The target is a thioesterase domain-containing protein from Rhodobacterales.

Target sequence: MKDTAPTPPDDSWHPVEDGGFIHHVGPIWYRETEGHPQRIGFRAADHHRNLNGVVQGGMLMTLADRGLGRIARRCHGGNPVATVNFSYDFLGAARIGRFVEVRPRIVRETGSLIWMVGEILADGELIGRAHGIWKKLKRKPET

Starting minibinder sequence: MDDDDEWDWDLDLSDEDRINIAAMKIAPGLLFLAEGRVAQYGDPGDYDFTAKIVRDGDTITITAYATDEDGNTTELLTVTIPVEALR

Predicted structure:
């Protein structure tokens, strides 16, 4: 990535190394938050725009799914989890140029399930809330 | 990097999983209503919303809470659902 890429708000944010889909919609950044789960975010850029000139709703949902899913995976020791359900409440638009981040929280963890909630913030302003359920995958029986 | 052959992608949801998932899918609607109640007297953006799901025999109770910046938690909404209704 050249120095011309959109940048995070400050030096506490670090690049997410992720291939595939995230590579196409990124760049995405992460920040450690003392006493709280890690956050991810992105600088809203022209390639995120919908027809109304604000960040496409699908991109907000993508960030939230990824940000909550990262924490859910940690609850399973970094092993795979599968999304069972995901929902997103759109509370406000994210304008181009703002930094959009997810603030994840673990609501409940059972032996097999992780329920996550998150706030989506644009330059600190609440613009959405997301909820999701992940299933901890089991190893296949040995044959 | 991950070897998908190593992990079983058949979810094989237990009865307990299905009941918990159903309750967890209902809870966001309750939280959305709780946000609406806070909006009548404050800014929902100043609160963390969460829900607690408790099973007591044949009922499940879902309670929505809002926690302010000082850590004070207020119960806003409660729904009680028969477990039989989640089958």
């Amino acid at each position: 990535m050249k120095d011309t890429a959109p940048t995070p708000p400050d030096d506490s944010w670090h690049p997410v190394e992720d291939g595939g889909f995230i590579h196409h919609v990124g760049p995405i950044w992460y920040r450690e938050t003392e006493g709280h789960p890690q956050r991810i975010g992105f600088r809203a850029a022209d390639h995120h725009r919908n027809l109304n000139g604000v960040v496409q709703g699908g991109m907000l949902m993508t960030l939230a799914d990824r940000g909550l899913g990262r924490i859910a995976r940690r609850c399973h020791g970094g092993n795979p989890v599968a999304t069972v359900n995901f929902s997103y409440d759109f509370l406000g638009a994210a304008r181009i140029g703002r930094f959009v981040e997810v603030r994840p929280r673990i609501v409940r963890e059972t032996g097999s399930l992780i329920w996550m909630v998150g706030e989506i913030l644009a330059d600190g302003e609440l613009i959405g809330r997301a909820h999701g359920i992940w299933k901890k995958l089991k190893r296949k029986p040995e044959t | 990097m991950d070897d998908d052959d190593e992990w079983d992608w058949d979810l094989d949801l237990s009865d307990e999983d299905r009941i918990n998932i159903a309750a967890m899918k209902i809870a966001p609607g309750l939280l959305f209503l709780a946000e609406g109640r806070v909006a009548q007297y404050g800014d929902p953006g100043d609160y963390d919303f969460t829900a607690k799901i408790v099973r007591d025999g044949d009922t499940i109770t879902i309670t929505a809470y809002a926690t302010d910046e000082d850590g004070n938690t207020t119960e806003l909404l409660t729904v009680t659902i028969p477990v039989e209704a989640l089958r």

All structures and shifts in binding here come from a computational model that judges predicted interfaces; none is measured.

## Variant 1: position 32

Arginine goes in place of the binder's Phe32, a helix residue that only grazes target Asp89. With this change, predicted affinity stays about where it was, so the starting design remains the baseline. Arg32 forms a salt bridge with Asp89 but sits near target Arg129, and the attraction and repulsion may cancel.

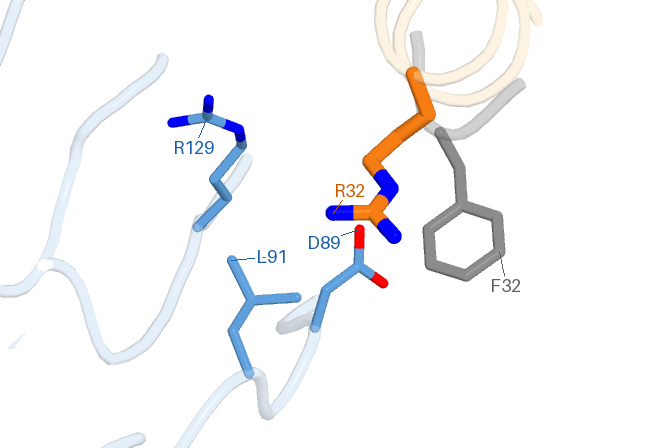
Arginine in place of Phe32 near target Asp89, Leu91 and Arg129, with the old side chain gray, the new one orange and target residues blue. In every panel, a dashed line is a polar contact in that particular model; a bond that most other predictions lack is treated as absent in the text.

## Variant 2: position 17

Methionine goes in place of binder Asp17, which hydrogen-bonds from the helix to target Ser112 and pairs with Lys135. The predicted outcome against the baseline is a loss, and Asp17 stays. The binder can no longer be placed reliably, plausibly because a nonpolar side chain cannot reproduce either polar interaction.

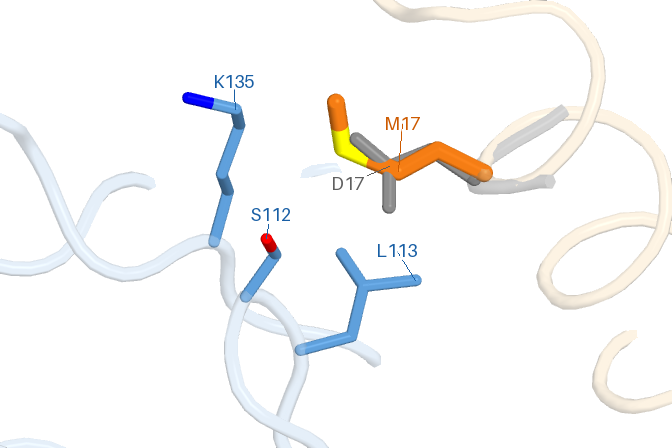
Methionine in place of Asp17, with target Ser112, Leu113 and Lys135.

## Variant 3: position 4

Glycine goes in place of Asp4, which brushes target Lys140 from the binder's N-terminal loop. Once glycine is in the sequence, affinity is expected to be essentially unchanged, and the baseline stands. Gly4 has no lasting contact, suggesting that the aspartate side chain contributes little.

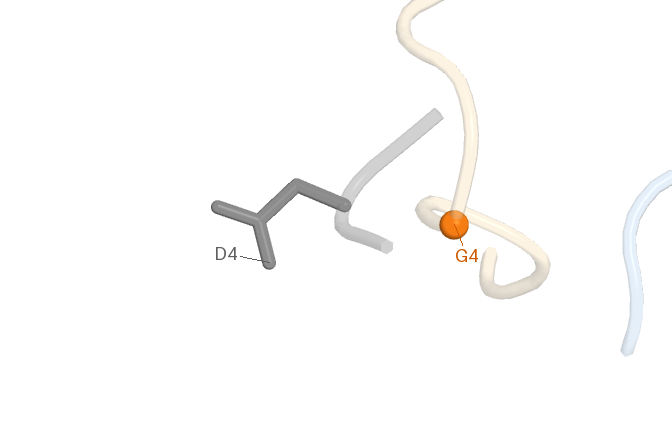
Glycine in place of Asp4, with the old binder laid onto the new pose and no target residue close enough to draw.

## Variant 4: position 35

The binder helix takes tryptophan in place of Glu35, which lies against target Arg129 and forms a salt bridge with it. Modelled against the target, this variant shows a loss in affinity and is dropped. No dependable bound structure emerges. Losing the charge pair, adding a bulky ring, or both could be responsible.

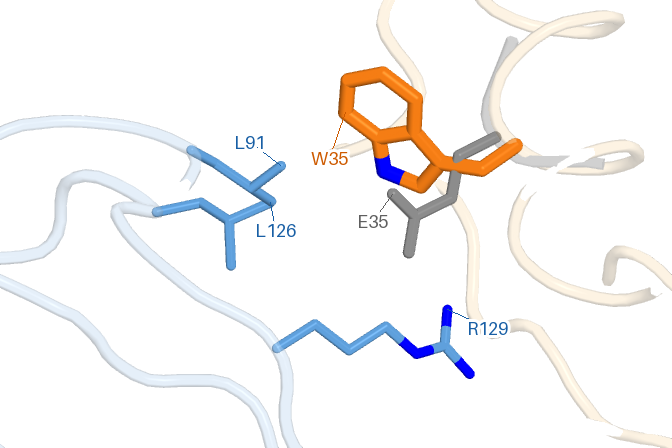
Tryptophan in place of Glu35, with target Leu91, Leu126 and Arg129.

## Variant 5: position 49

Glutamate goes in place of Phe49 in the binder's first strand. The phenylalanine rests on target Arg129 and makes a backbone hydrogen bond to Arg105. The change is a predicted setback and is not kept. The binding arrangement becomes uncertain, so there are no new contacts to explain it. Despite the nearby arginines, a carboxylate may be costly to strip of water here.

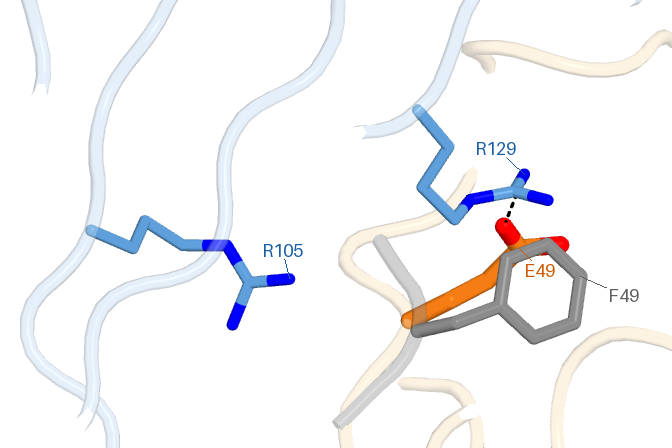
Glutamate in place of Phe49, with target Arg105 and Arg129.

## Variant 6: position 48

Threonine goes in place of binder Asp48, a strand residue that forms salt bridges with target Arg103 and Arg105 but lies close to Glu119. Put simply, the binder is predicted to stick much as before, and the baseline holds. Thr48 touches Arg105 without either bridge, and binder Met24 loses contact with target Arg108. Relief from the repulsion of Glu119 may offset the lost attraction.

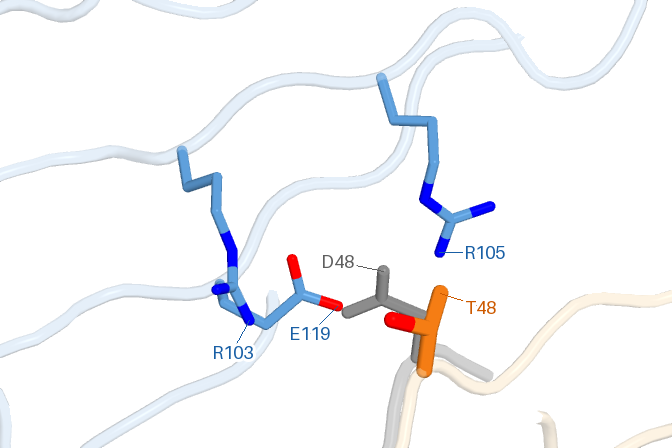
Threonine in place of Asp48, with target Arg103, Arg105 and Glu119.

## Variant 7: position 48

Phenylalanine goes in place of the same Asp48, the partner of target Arg103 and Arg105. With the ring here, computed affinity hardly moves, so aspartate stays. Phe48 lies against target Arg105 and Glu119, while binder Met24 again leaves target Arg108. Packing and reduced repulsion apparently compensate for the missing salt bridges.

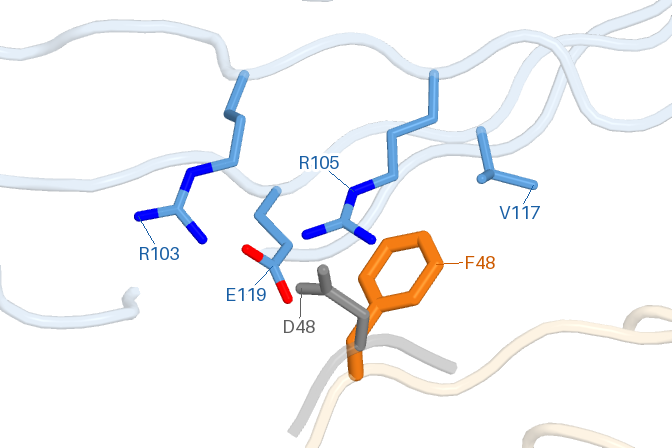
Phenylalanine in place of Asp48, with target Arg103, Arg105, Val117 and Glu119.

## Variant 8: positions 32 and 49

The binder takes arginine in place of Phe32, which skims target Asp89, and valine in place of Phe49, which contacts target Arg105 and Arg129. Relative to the baseline, the predicted outcome is a wash, and the pair is set aside.

Arg32 again pairs with Asp89 near the positive Arg129. Val49 keeps the backbone bond to Arg105 but does not reach Arg129, and binder Met24 parts from target Arg108. Position 49 does not seem to need an aromatic ring.

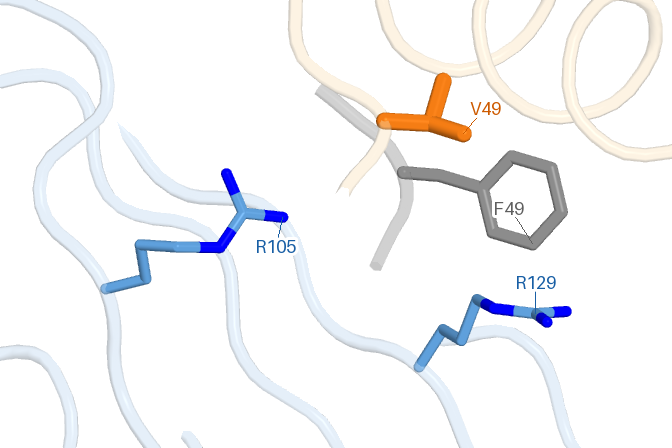
Valine in place of Phe49, with target Arg105 and Arg129.

## Variant 9: positions 28, 35 and 49

This variant has threonine in place of Pro28, aspartate in place of Glu35 and valine in place of Phe49. The proline sits against target Trp115 and His131; the other two residues contact target Arg129, and Phe49 also bonds to Arg105. Once all three changes are in, affinity is predicted to be higher, and this becomes the baseline.

Thr28 touches His131. Asp35 retains the salt bridge to Arg129, though near the like charge of target Asp89, and Val49 keeps both contacts of the phenylalanine. Removing a proline from the helix may steady it, but no variant isolates that effect, so the gain belongs to the set.

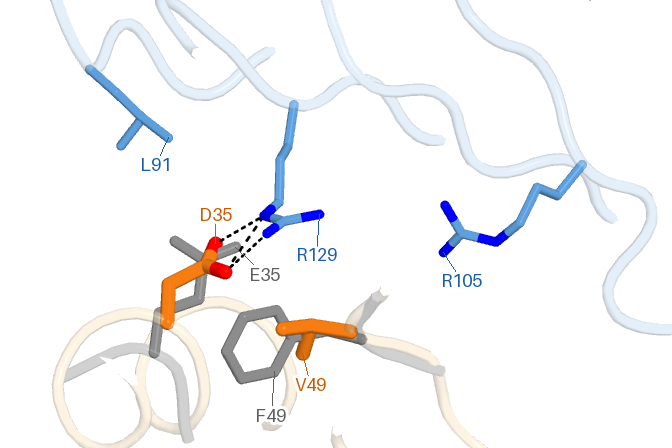
Valine in place of Phe49 and aspartate in place of Glu35, with target Leu91, Arg105 and Arg129.

## Variant 10: positions 32 and 49

Arginine goes in place of binder Phe32, now resting on target Asp89, and proline in place of Val49, which contacts target Arg105 and Arg129. The model suggests a wash, leaving the baseline as it is.

Arg32 pairs with Asp89 and hydrogen-bonds to target Ser87. Pro49 keeps the backbone bond to Arg105 but loses Arg129. Binder Asn20 and Met24 also release target Arg108, and binder Asp48 releases target Arg103, so the losses may balance the gains.

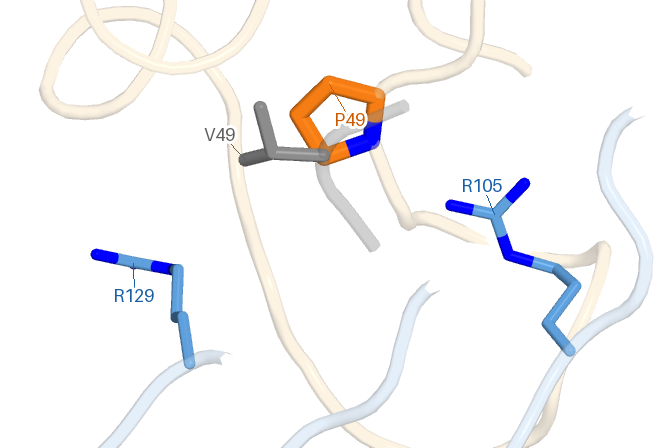
Proline in place of Val49, with target Arg105 and Arg129.

## Variant 11: positions 31 and 48

The binder takes phenylalanine in place of Leu31, a helix residue on target Trp115, and glutamate in place of Asp48, which bridges target Arg103 and Arg105. In short, it is expected to hold on about as tightly as before, and neither change is kept.

Phe31 spreads across target Trp115, Val117 and His131, while Glu48 pairs only with Arg105. Binder Met24 and Asp35 lose their packing against target Arg108 and Arg129, respectively. The broader aromatic contact may just cover these costs.

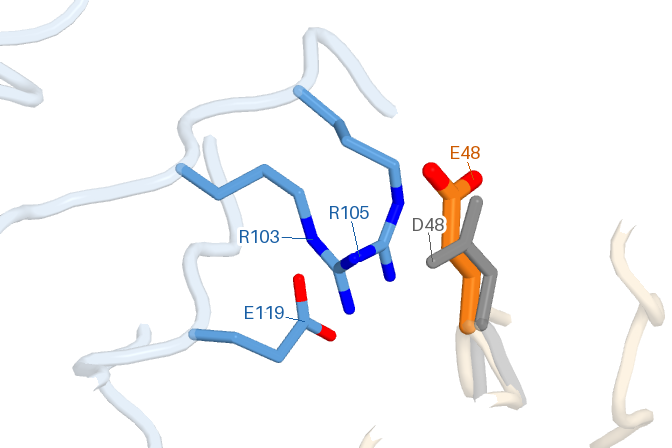
Glutamate in place of Asp48, with target Arg103, Arg105 and Glu119.

## Variant 12: position 6

Histidine goes in place of binder Glu6, a loop residue with a salt bridge to target Arg139 and a backbone-to-backbone hydrogen bond to Lys140. With histidine, predicted affinity stays roughly level, and Glu6 is retained. The bridge disappears while the backbone bond survives, suggesting that this charge pair is dispensable.

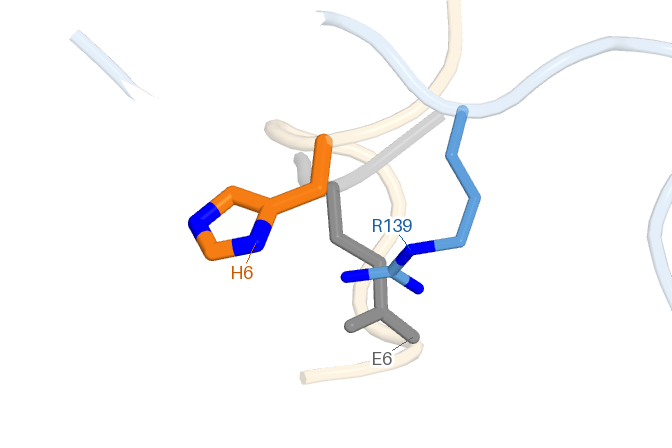
Histidine in place of Glu6, with target Arg139.

## Variant 13: position 7

Glutamate goes in place of Trp7, a binder loop residue nestled among target Asn79, Pro80, Leu137, Lys138 and Arg139. Compared with the baseline, the computed outcome is a loss, and tryptophan stays.

Glu7 only brushes target Lys140. Binder Glu6 and Asp8 lose their backbone bonds to the target, and Glu6 its salt bridge, although binder Asp12 gains a backbone bond to target Lys135. The large indole probably anchors the loop and holds its neighbours in register.

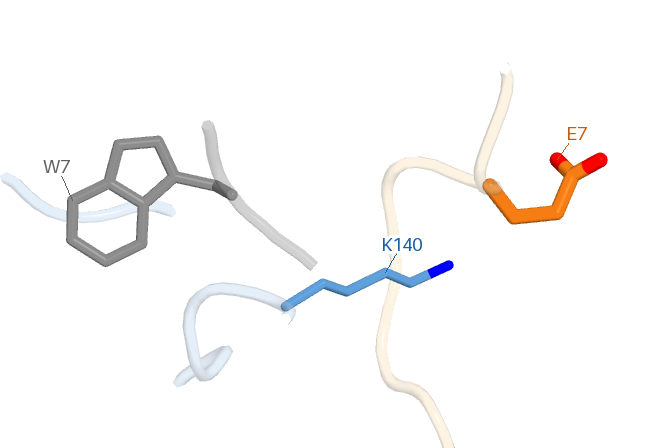
Glutamate in place of Trp7 near target Lys140, with the old binder laid onto the new pose.

## Variant 14: position 27

The binder helix takes glycine in place of Ala27, which presses against target Trp115. Once the methyl group is gone, affinity is expected to be higher, and Gly27 joins the baseline.

Glycine scarcely meets Trp115, but binder Thr28 now hydrogen-bonds to that tryptophan. Binder Leu31 reaches target Val107, and binder Asp8 rests on target Lys140. In exchange, binder Leu11 loses its backbone bond to target Lys135, and binder Asn20 and Met24 leave target Arg108. Glycine usually destabilizes a helix, but here the extra room may let the helix settle differently around Trp115.

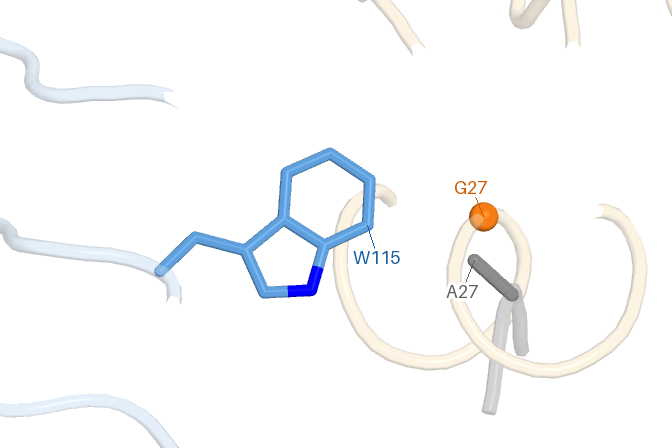
Glycine in place of Ala27, with target Trp115.

## Variant 15: position 45

Methionine goes in place of Gly45, a binder loop residue with no persistent target contact. Assessed against the target, the variant gives a predicted gain in affinity and is carried forward.

Met45 lies against target Glu119, Leu121 and Leu126, and covering the two leucines with a flexible nonpolar chain is a likely source of the gain. Among other shifts, binder Asp48 regains its bridge to target Arg103, and binder Leu31 moves from target Val107 back to Trp115.

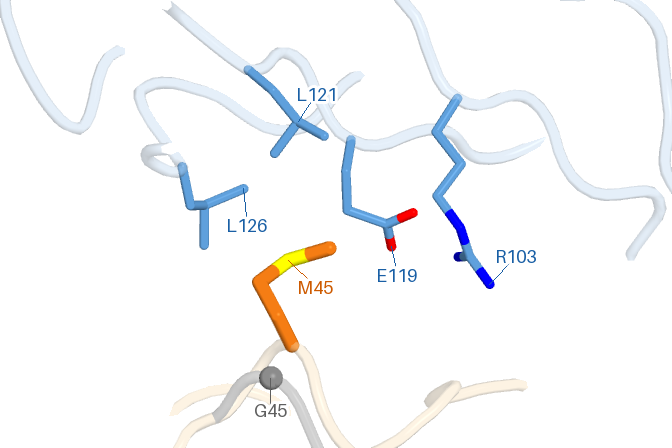
Methionine in place of Gly45 near target Arg103, Glu119, Leu121 and Leu126, with the old binder laid onto the new pose.

## Variant 16: position 17

Glutamate goes in place of binder Asp17, the partner of target Ser112 and Lys135. By prediction this is a wash, and the baseline keeps aspartate. Glu17 preserves both interactions and touches target Leu113, while binder Trp9 shifts from target Pro80 to Ala82. Alongside the methionine result, this suggests that the acidic group matters more than chain length.

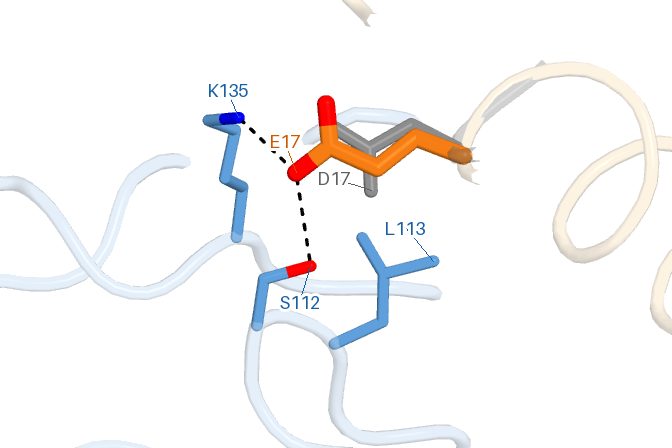
Glutamate in place of Asp17, with target Ser112, Leu113 and Lys135.

## Variant 17: positions 25 and 32

The binder helix takes arginine in place of Lys25, which touches target Asn85, and arginine in place of Phe32, which rests on target Asp89. Put simply, the pair is predicted to make the binder stick more tightly, and both changes are kept.

Arg25 only skims target Asn85 and Ile133. Arg32 forms a salt bridge with Asp89, hydrogen-bonds to target Ser87 and lies against target His131. That network is a plausible contributor, but Arg32 brings no clear gain in earlier backgrounds and Arg25 is never tested alone, so the credit cannot be divided.

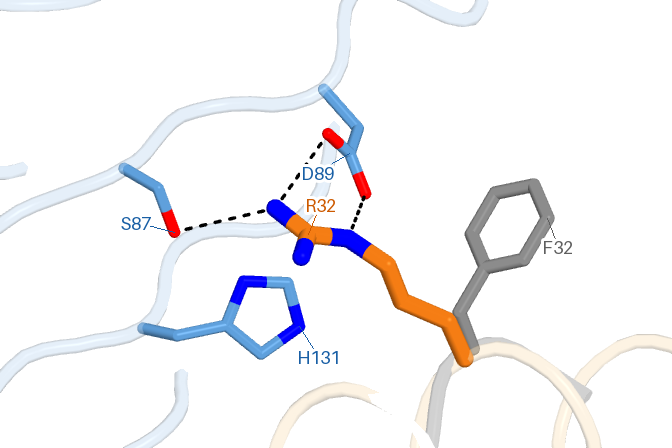
Arginine in place of Phe32, with target Ser87, Asp89 and His131.

## The resulting design

Variant 17 is the best overall, with a confidently modelled interface and far better predicted binding than the start. It carries Arg25, Gly27, Thr28, Arg32, Asp35, Met45 and Val49.

Final sequence: MDDDDEWDWDLDLSDEDRINIAAMRIGTGLLRLADGRVAQYGDPMDYDVTAKIVRDGDTITITAYATDEDGNTTELLTVTIPVEALR

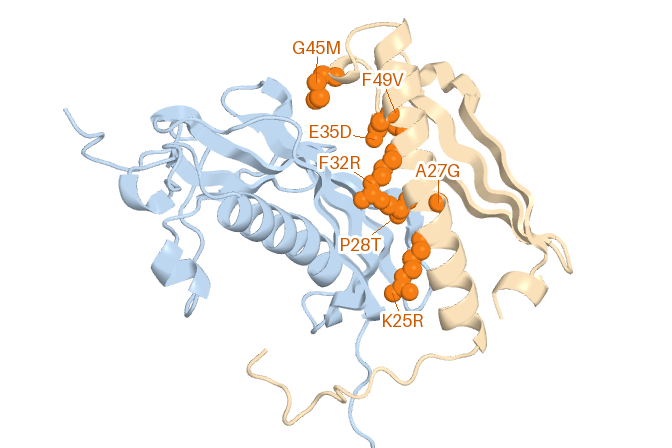
The whole final complex, with the target pale blue, the binder pale orange and side chains that differ from the start as orange spheres.

## What this target wants

In the binder's N-terminal loop, the predictions favor tryptophan at position 7, set against target Pro80 and Leu137 and flanked by backbone bonds to target Lys138 and Lys140. The side chains at binder positions 4 and 6 appear less important.

Along the helix, nonpolar Ile21 and Met24 cover target Leu113 and Ile133, though neither is varied here. Around target Trp115, the favored arrangement is glycine at 27, hydrogen-bonding threonine at 28 and a hydrophobic residue at 31. An acid of either length suits position 17, near target Ser112 and Lys135, and position 35, facing target Arg129. Arginine at 32 complements target Ser87 and Asp89, with a predicted gain seen only alongside Arg25.

Beyond the helix, the predictions favor methionine at 45, reaching target Leu121 and Leu126, and an uncharged residue at 49 that keeps the backbone bond to target Arg105. Position 48 tolerates varied chemistry. They argue against glutamate at 7 or 49 and against large nonpolar replacements for the acids at 17 and 35.